A flat, mixed surface is an awkward thing to grip. Exposed strands put greasy side chains right beside basic and acidic ones, and a glycine- and proline-containing loop lies along one edge. A binder here has to bury hydrophobic surface and still give each nearby charge a partner. Our target is the septation protein SpoVG, and the binder is an antibody Fv, the paired variable domains VH and VL. Every structure and every outcome I describe is computed; none has been measured.

Target, SpoVG: MQITDIKVRKLFNEGPMKAIVSVTFDGQLAVHDIKVIYARDKFFIVMPSRKNPDETYRDIVHPINAQFRGVLESAVVEAYEAALAQQEAEQAQAAAEAKEAEGTATV

Starting binder, VH and VL: VH: EVQLEESGPELVRPGTSVKISCKASGYNFDGYSIGWVKQRPGHGFEWIGDILIQNGKTTNNEKFRGKAILTADTSSSTAYMQLSSLTSEDSAVYFCARDDLLEGKLDYWGQGTSVTVSS VL: DIVLTQAAFSNPVTLGASASISCRSSKSVLKGNGITYLYWYLQKPGQSPQLLIYQASKLFSGAPDRFSGSGSGTDFTLRISRVEAEDVGVYYCAQGVQSVITFGGGTKLEIK

Folding the sequences together gives this model.
Amino acid sequence: MQITDIKVRKLFNEGPMKAIVSVTFDGQLAVHDIKVIYARDKFFIVMPSRKNPDETYRDIVHPINAQFRGVLESAVVEAYEAALAQQEAEQAQAAAEAKEAEGTATV
Amino acid sequence: EVQLEESGPELVRPGTSVKISCKASGYNFDGYSIGWVKQRPGHGFEWIGDILIQNGKTTNNEKFRGKAILTADTSSSTAYMQLSSLTSEDSAVYFCARDDLLEGKLDYWGQGTSVTVSS
Amino acid sequence: DIVLTQAAFSNPVTLGASASISCRSSKSVLKGNGITYLYWYLQKPGQSPQLLIYQASKLFSGAPDRFSGSGSGTDFTLRISRVEAEDVGVYYCAQGVQSVITFGGGTKLEIK
């Protein structure tokens, strides 16, 4: 089973939840709502889950072995880091353009 | 239900090592870690670190660097803490606790493991 | 390096009266998501700590509803509206979600 696409659907700037991600496997199956979490100075992922009536959560889908769980987690966290870096680069470019426009606003 | 069962009391000599276990059951481990906390009279609680059972990733309080090593066995759903180079300052009750990392709470605690270091 | 400060003893209370326990943080523990990751625990004699309050004000499932938490920033209060004999023990505040957890020194609740 190969990871063929990873889309970072939403980025969060504050708190332990950092991103919501969709992953496509073998070009054929998409899994939505994988969460990227940063807590206790480490990144990890949480699989899509359903809230039971007793307020507990049950995974809808998950890796069944530790090796593939590690592969999936590394790939998703890398995609998150790339998306975050791209967002920061876009913000820095926008700020530089605004400052350049301010500095060139003359006669 | 959620259960964290720690190994029994330890009476050990200075300079040796001890390994404490914490068997977790009754919940889905995804999104949770096992944290370790030291309690001594007069020193309150000190957070040692945590471990994700599912992938073995750890975070350690710098105060315990070189003292405590956290490991996990995914197949047995058991977290371990090894304390090395034991001194009398390591005599304490050690708790494991489930950490809900999404909501940020240590909600269920083991019964505690007493470690006594004596000559 | 967030330090949580608690008085070692509460004012003694009579059964059925209200009690308040304070926790002061050396730095703000409010996160940018608007959530304060502050916890309150009770440790009864010879027992493991039990969670009462999380996120400063949310009652943990199974904790008695006579417990409530309030405060923001650096000053936090645990209130017990009708103290019962089983409430005797040491109350700890704690903080942390993205980094290490730190604990207050604990406040012993005494009944007159």

Residues are numbered sequentially along each chain, so these are not standard antibody numbers. "The parent" is always the best design so far, and it begins as the starting binder.

Take T59 of VH, in CDR-H2. The mutation is T59W, and it is predicted to destabilize the complex severely. In the parent, T59 packs on the target's R40, and its side chain hydrogen-bonds to R40's backbone and to K42. With tryptophan the model finds no placement it can trust, so there are no new contacts to read. Probably the bulky ring does not fit where a small hydroxyl side chain sat. The parent stays.

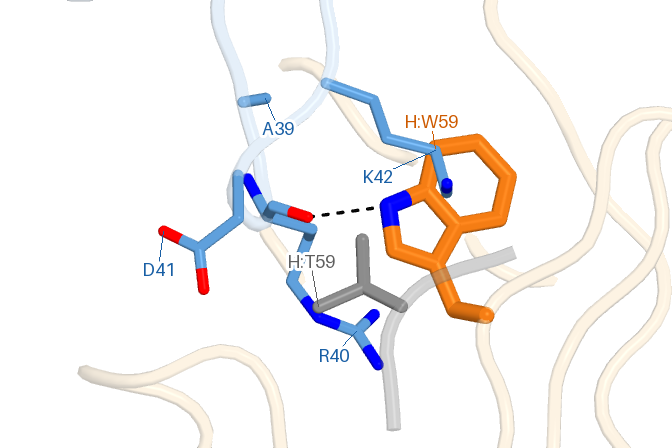
VH T59W near target residues A39, R40, D41 and K42, with the old side chain in gray, the new one in orange and the target in blue. These views use one predicted model apiece and draw its polar contacts as dashes; the text counts only contacts that most of the models share.

Next, a variant with two mutations: L102I in CDR-H3 of VH and S99T in CDR-L3 of VL. Predicted affinity decreases, and by a lot. L102 had packed on the target's M17 and I37, while S99 offered a backbone hydrogen bond to R40. Neither contact can be traced afterwards, because the modelled pose is unreliable. Both changes are small and conservative, and the pair can't tell us which one hurts. The parent is unchanged.

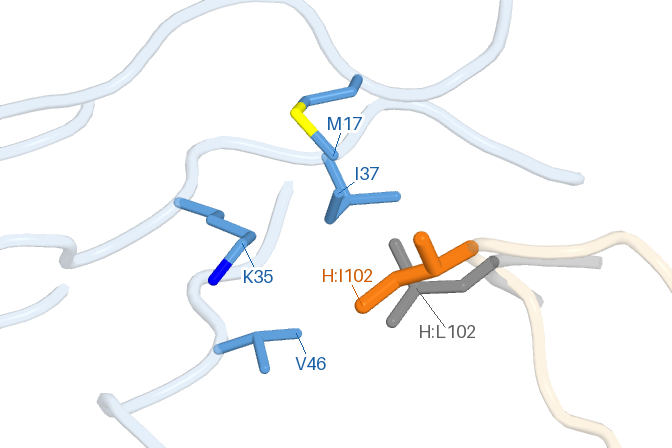
VH L102I near target residues M17, K35, I37 and V46.

Further along CDR-H3 sits G104 of VH, which makes no steady contact with the target. The mutation is G104L, and it is predicted to be beneficial. The new leucine packs on the target's P16 and A39, and a likely reason is simply that it covers greasy surface the glycine left bare. The pose shifts too: L102 now reaches K35 and Y57, while N28 and D30 of VH lose some polar contacts. G104L is carried forward, and this variant becomes the parent.

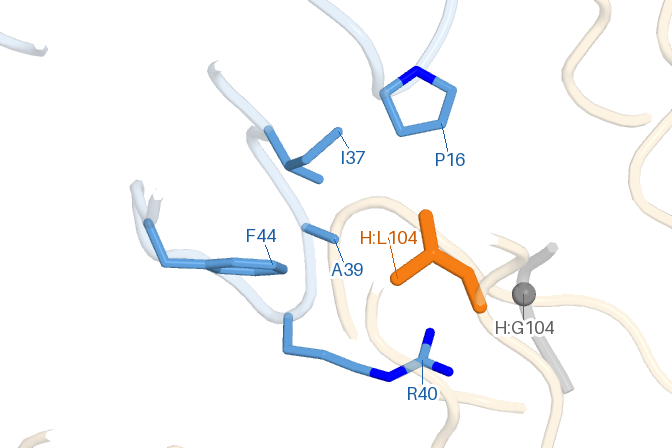
VH G104L near target residues P16, I37, A39, R40 and F44.

Now two mutations in the first loops of each chain: G31R in VH and K31E in VL. The pair is predicted to be neutral. G31 touched nothing steadily; R31 forms a salt bridge with the target's D59, hydrogen-bonds to S49 and packs on Y57. On VL, residue 31 only grazes the loop at E14 and G15, before and after. New contacts, then, but no net gain, perhaps because an exposed arginine pays to give up water. The parent stays.

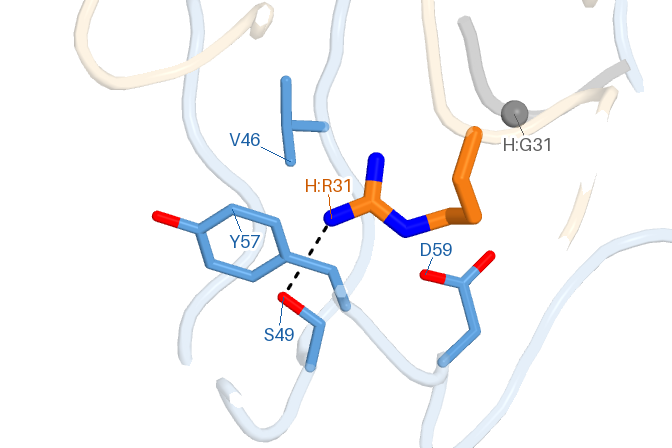
VH G31R near target residues V46, S49, Y57 and D59.

Here is G31R of VH by itself. By the score it is level with the parent. The salt bridge to the target's D59 appears again, this time without the contacts to S49 and Y57, and L102 picks up packing on V46. Opposite charges meet, yet the predicted strength hardly moves, which fits a bridge at the exposed rim. We keep the parent.

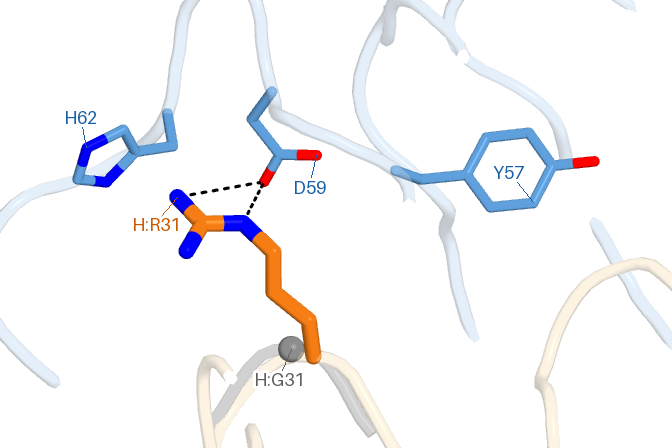
VH G31R near target residues Y57, D59 and H62.

And K31E of VL by itself? It makes no real difference to predicted affinity. The lysine brushed E14 and G15 of the target; the glutamate brushes only G15. Reversing a charge matters little when the side chain scarcely meets its neighbors. The parent remains as it was.

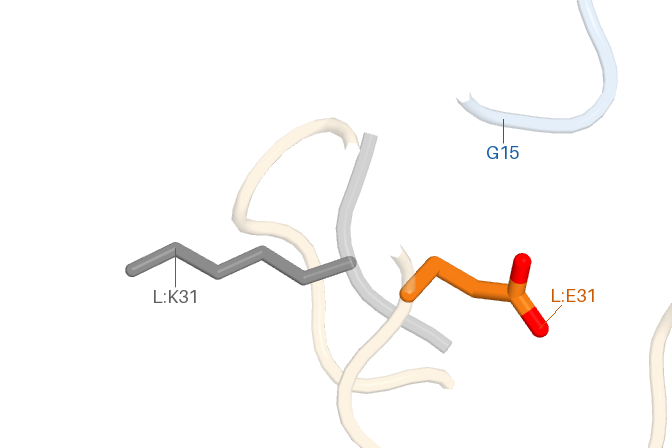
VL K31E near target residue G15.

The next variant pairs G31R of VH with S99T of VL. It is inferior by the score. R31 again finds D59, S49 and Y57, and T99 packs on R40, where S99 made only slight contact. But the pose shifts, and L102 of VH loses K35 and Y57. Since G31R alone was neutral, suspicion falls on S99T or on the combination, though S99T alone remains untested. The parent stays.

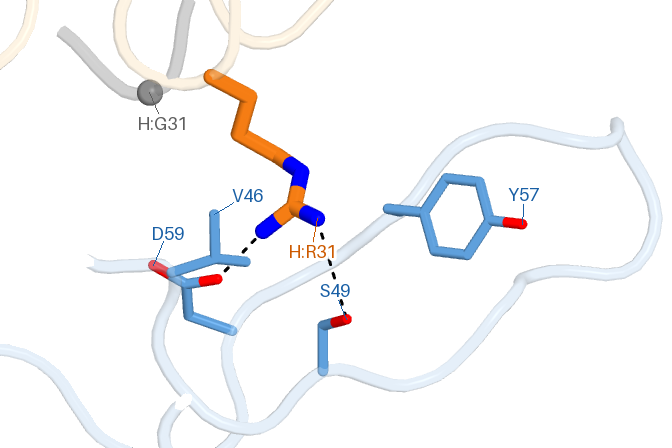
VH G31R, in the variant that also carries VL S99T, near target residues V46, S49, Y57 and D59.

Back in CDR-H2, L52 of VH packs on the target's K42 and F44. The mutation is L52M, and it is predicted to be strongly deleterious. Oddly, M52 packs on the same two residues, and nearby Q54 and K57 even gain polar contacts with R69 and E73. The contacts don't explain this loss. The parent is kept.

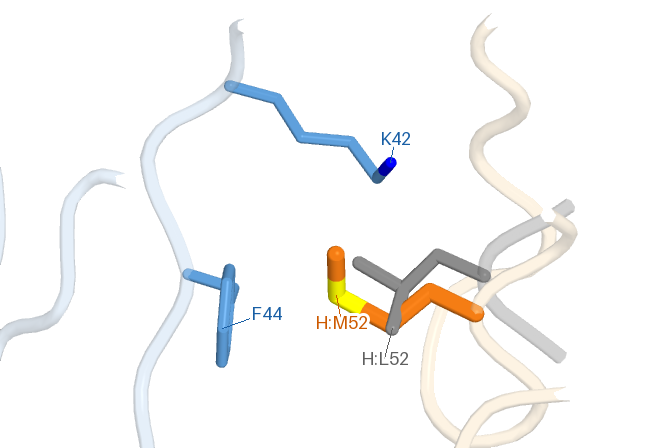
VH L52M near target residues K42 and F44.

In CDR-L3 of VL, consider Q98N, which removes one methylene and keeps the amide. Predicted affinity decreases. Q98 packs on the target's Y38, and its backbone pairs with the backbones of R40 and D41. N98 keeps Y38 and D41 but loses the pairing with R40. The shorter side chain may seat this loop slightly differently. The parent stands.

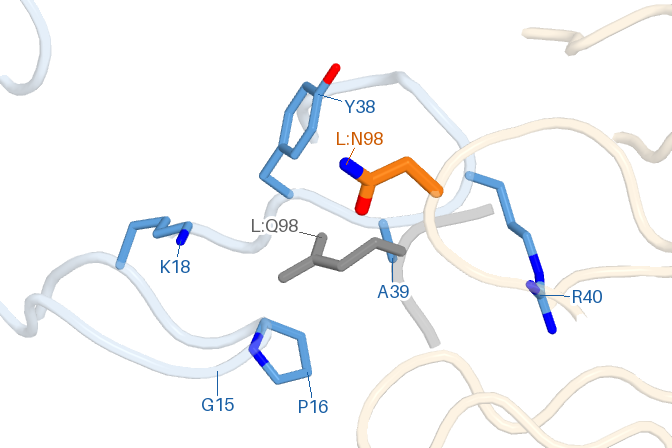
VL Q98N near target residues G15, P16, K18, Y38, A39 and R40.

Two more mutations together: L101V in CDR-H3 of VH and S99G in CDR-L3 of VL. The complex is predicted to be destabilized badly. L101 had packed on the target's F44, and S99 lightly touched R40 and D41. After the change no dependable pose emerges. Valine is smaller and would cover less of F44, which may contribute, but the two effects can't be separated. The parent stays.

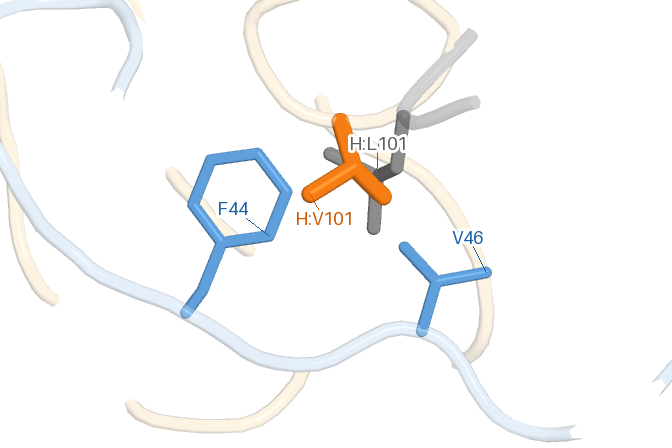
VH L101V, laid onto the earlier design's pose, near target residues F44 and V46.

We return to position 59 of VH with T59D. This is far inferior by the score. The parent's T59 bonds to R40's backbone and to K42, and packs on R40 and D41. Aspartate might have seemed a fair match for two basic residues, yet the model cannot place it with confidence. One possible cost is its negative charge so close to the target's own D41. No change to the parent.

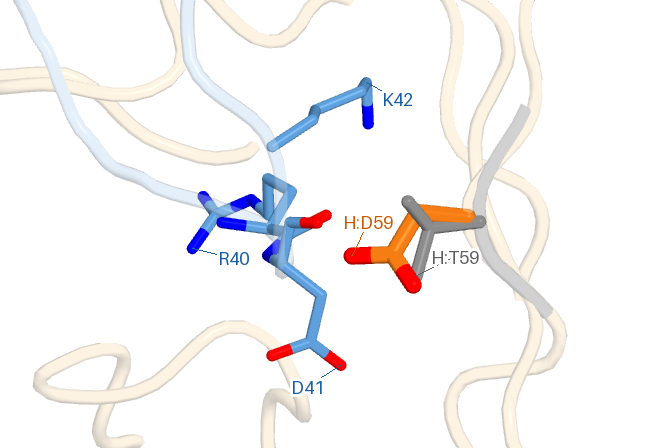
VH T59D, laid onto the earlier design's pose, near target residues R40, D41 and K42.

On VL, Y37 in CDR-L1 packs on the target's P16. The mutation is Y37H, and it is predicted to be deleterious. H37 has no steady contact with the target, and the whole pose shifts. Tyrosine's larger aromatic face probably suits proline better than the smaller, more polar histidine. The parent continues.

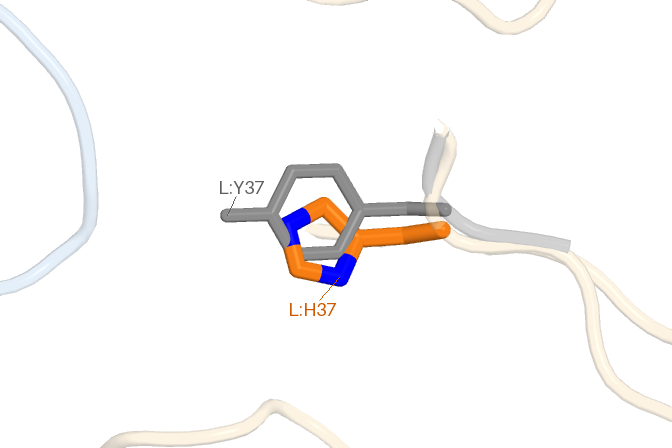
VL Y37H, with the old binder laid onto the new pose and no target residue close enough to be drawn.

Another double variant: L52K in CDR-H2 of VH and V97D in CDR-L3 of VL. Predicted affinity falls sharply. L52 packed on K42 and F44; V97 packed on P16 and held R40 through its backbone. None of that survives in a pose we can trust. Each mutation puts a charge where a greasy side chain was, a plausible reason for the failure, but how the blame divides is unknown. The parent stays.

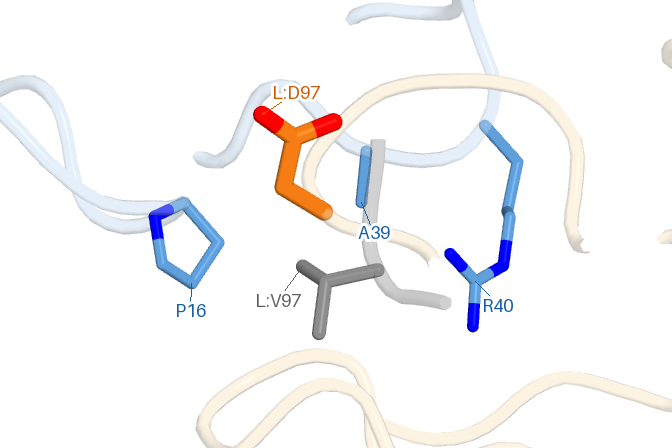
VL V97D near target residues P16, A39 and R40.

What about the gentlest change at position 59 of VH, T59S? It too is predicted to destabilize the complex, though less drastically than tryptophan or aspartate. S59 still bonds to R40's backbone and packs on R40, but it loses the hydrogen bond to K42 and the packing on D41. The hydroxyl is still there; the missing methyl group may be what loosens the fit. The parent holds.

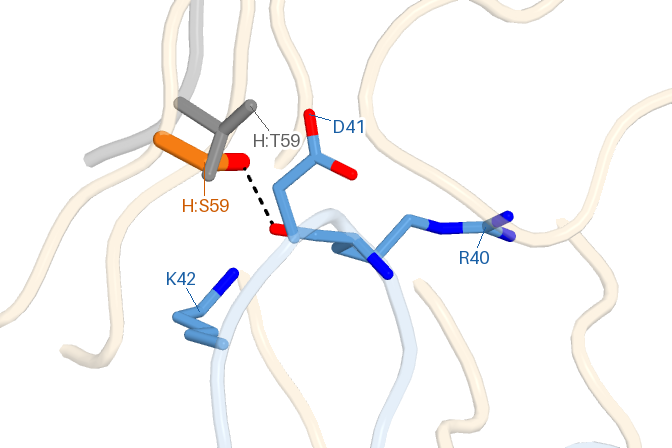
VH T59S near target residues R40, D41 and K42.

Next come L52T and L104V, both in VH. The pair is predicted to be strongly deleterious. T52 keeps F44 but loses K42, and V104 keeps P16 but loses A39. Both side chains have shrunk, so less greasy surface is covered, a reasonable though unproven cause. The pose also moves, and the separate shares stay unknown. We keep the parent.

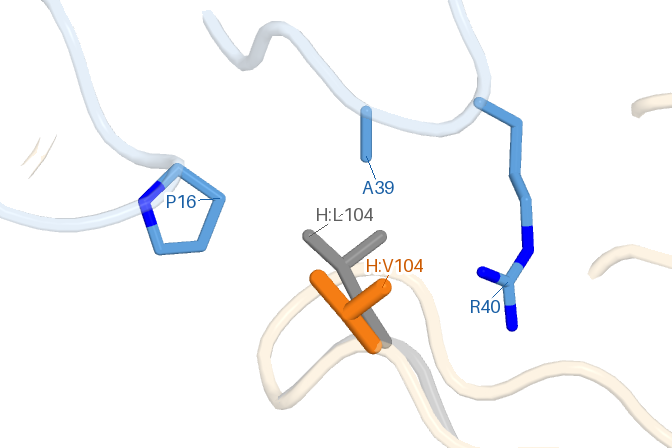
VH L104V, with the old binder laid onto the new pose, near target residues P16, A39 and R40.

Now D99E in CDR-H3 of VH with I101V in CDR-L3 of VL. This variant is superior by the score. D99 already had a salt bridge with the target's R40; E99 keeps it and also packs on R40, as a longer acid can. V101, for its part, touches R40 less than I101 did. Elsewhere in VH, L101 and L102 gain packing on V46. The glutamate is the likelier source of the gain, but the two were never tested apart. Both mutations are carried forward, and this variant is the new parent.

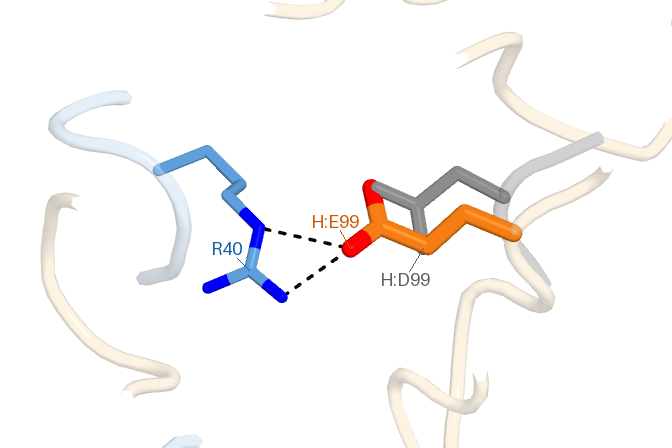
VH D99E near target residue R40.

In CDR-L1 of VL, take G32S with N33D. Predicted affinity drops heavily. Locally the contacts look richer: S32 hydrogen-bonds to the backbones of N13 and E14, and D33 packs on F12 and M17. Meanwhile S99 of VL loses its hydrogen bonds to R40 and D41, which may be part of the cost, but the contacts don't settle the matter. The parent stays.

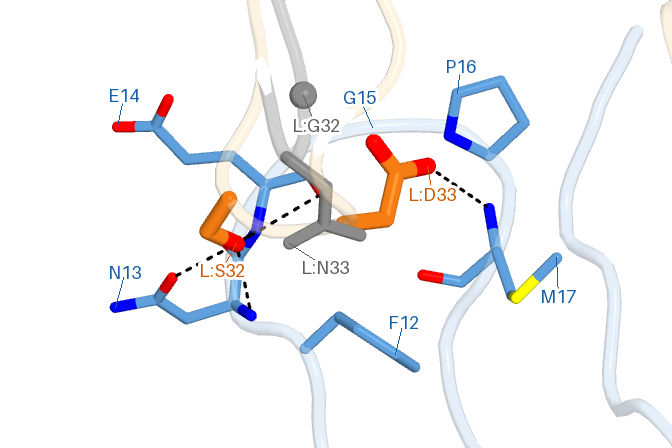
VL G32S and N33D near target residues F12, N13, E14, G15, P16 and M17.

So the overall best is the starting binder plus G104L and D99E in VH and I101V in VL, with predicted affinity far above the start.

Best design, VH and VL: VH: EVQLEESGPELVRPGTSVKISCKASGYNFDGYSIGWVKQRPGHGFEWIGDILIQNGKTTNNEKFRGKAILTADTSSSTAYMQLSSLTSEDSAVYFCAREDLLELKLDYWGQGTSVTVSS VL: DIVLTQAAFSNPVTLGASASISCRSSKSVLKGNGITYLYWYLQKPGQSPQLLIYQASKLFSGAPDRFSGSGSGTDFTLRISRVEAEDVGVYYCAQGVQSVVTFGGGTKLEIK

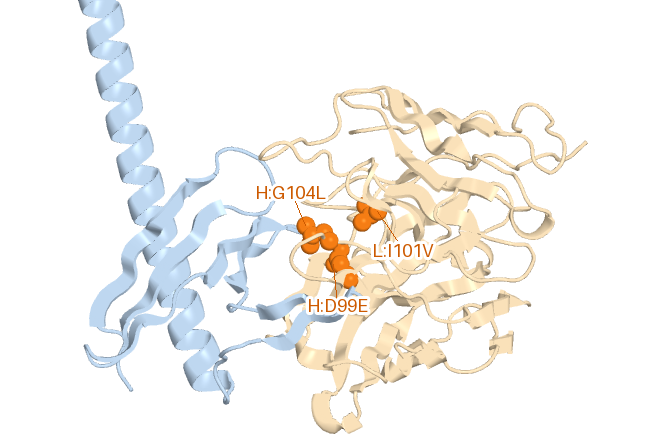
The whole complex, with the target in pale blue, the binder in pale orange and the side chains that differ from the start as orange spheres.

What does this target want, then, as far as the predictions go? At its basic patch, R40 and K42, they favor acids in VH: E99 on R40, and D50 bridging both. Beside them, position 59 of VH favors threonine, small with both a hydroxyl and a methyl; serine, aspartate and tryptophan all did worse.

Over F44 and V46 they favor leucine. At VH 52, methionine alone was much worse, and lysine and threonine failed in company. L101 and L102 look worth keeping, though their replacements were only tested in pairs. Around P16 and A39, leucine at VH 104 beats glycine, and valine there is unproven. Tyrosine at VL 37 beats histidine, and V97 sits well on the same proline.

CDR-L3 of VL holds R40 and D41 largely through its backbone, so treat it gently: Q98 is better than asparagine, and every variant that changed S99 lost, always alongside another mutation. The outer positions, residue 31 in each chain, tolerate change but offer little. Avoid charge in the greasy center, bulk or acid at VH 59, and the G32S and N33D pair in VL. And don't count contacts alone: L52M kept its own and still fell far behind.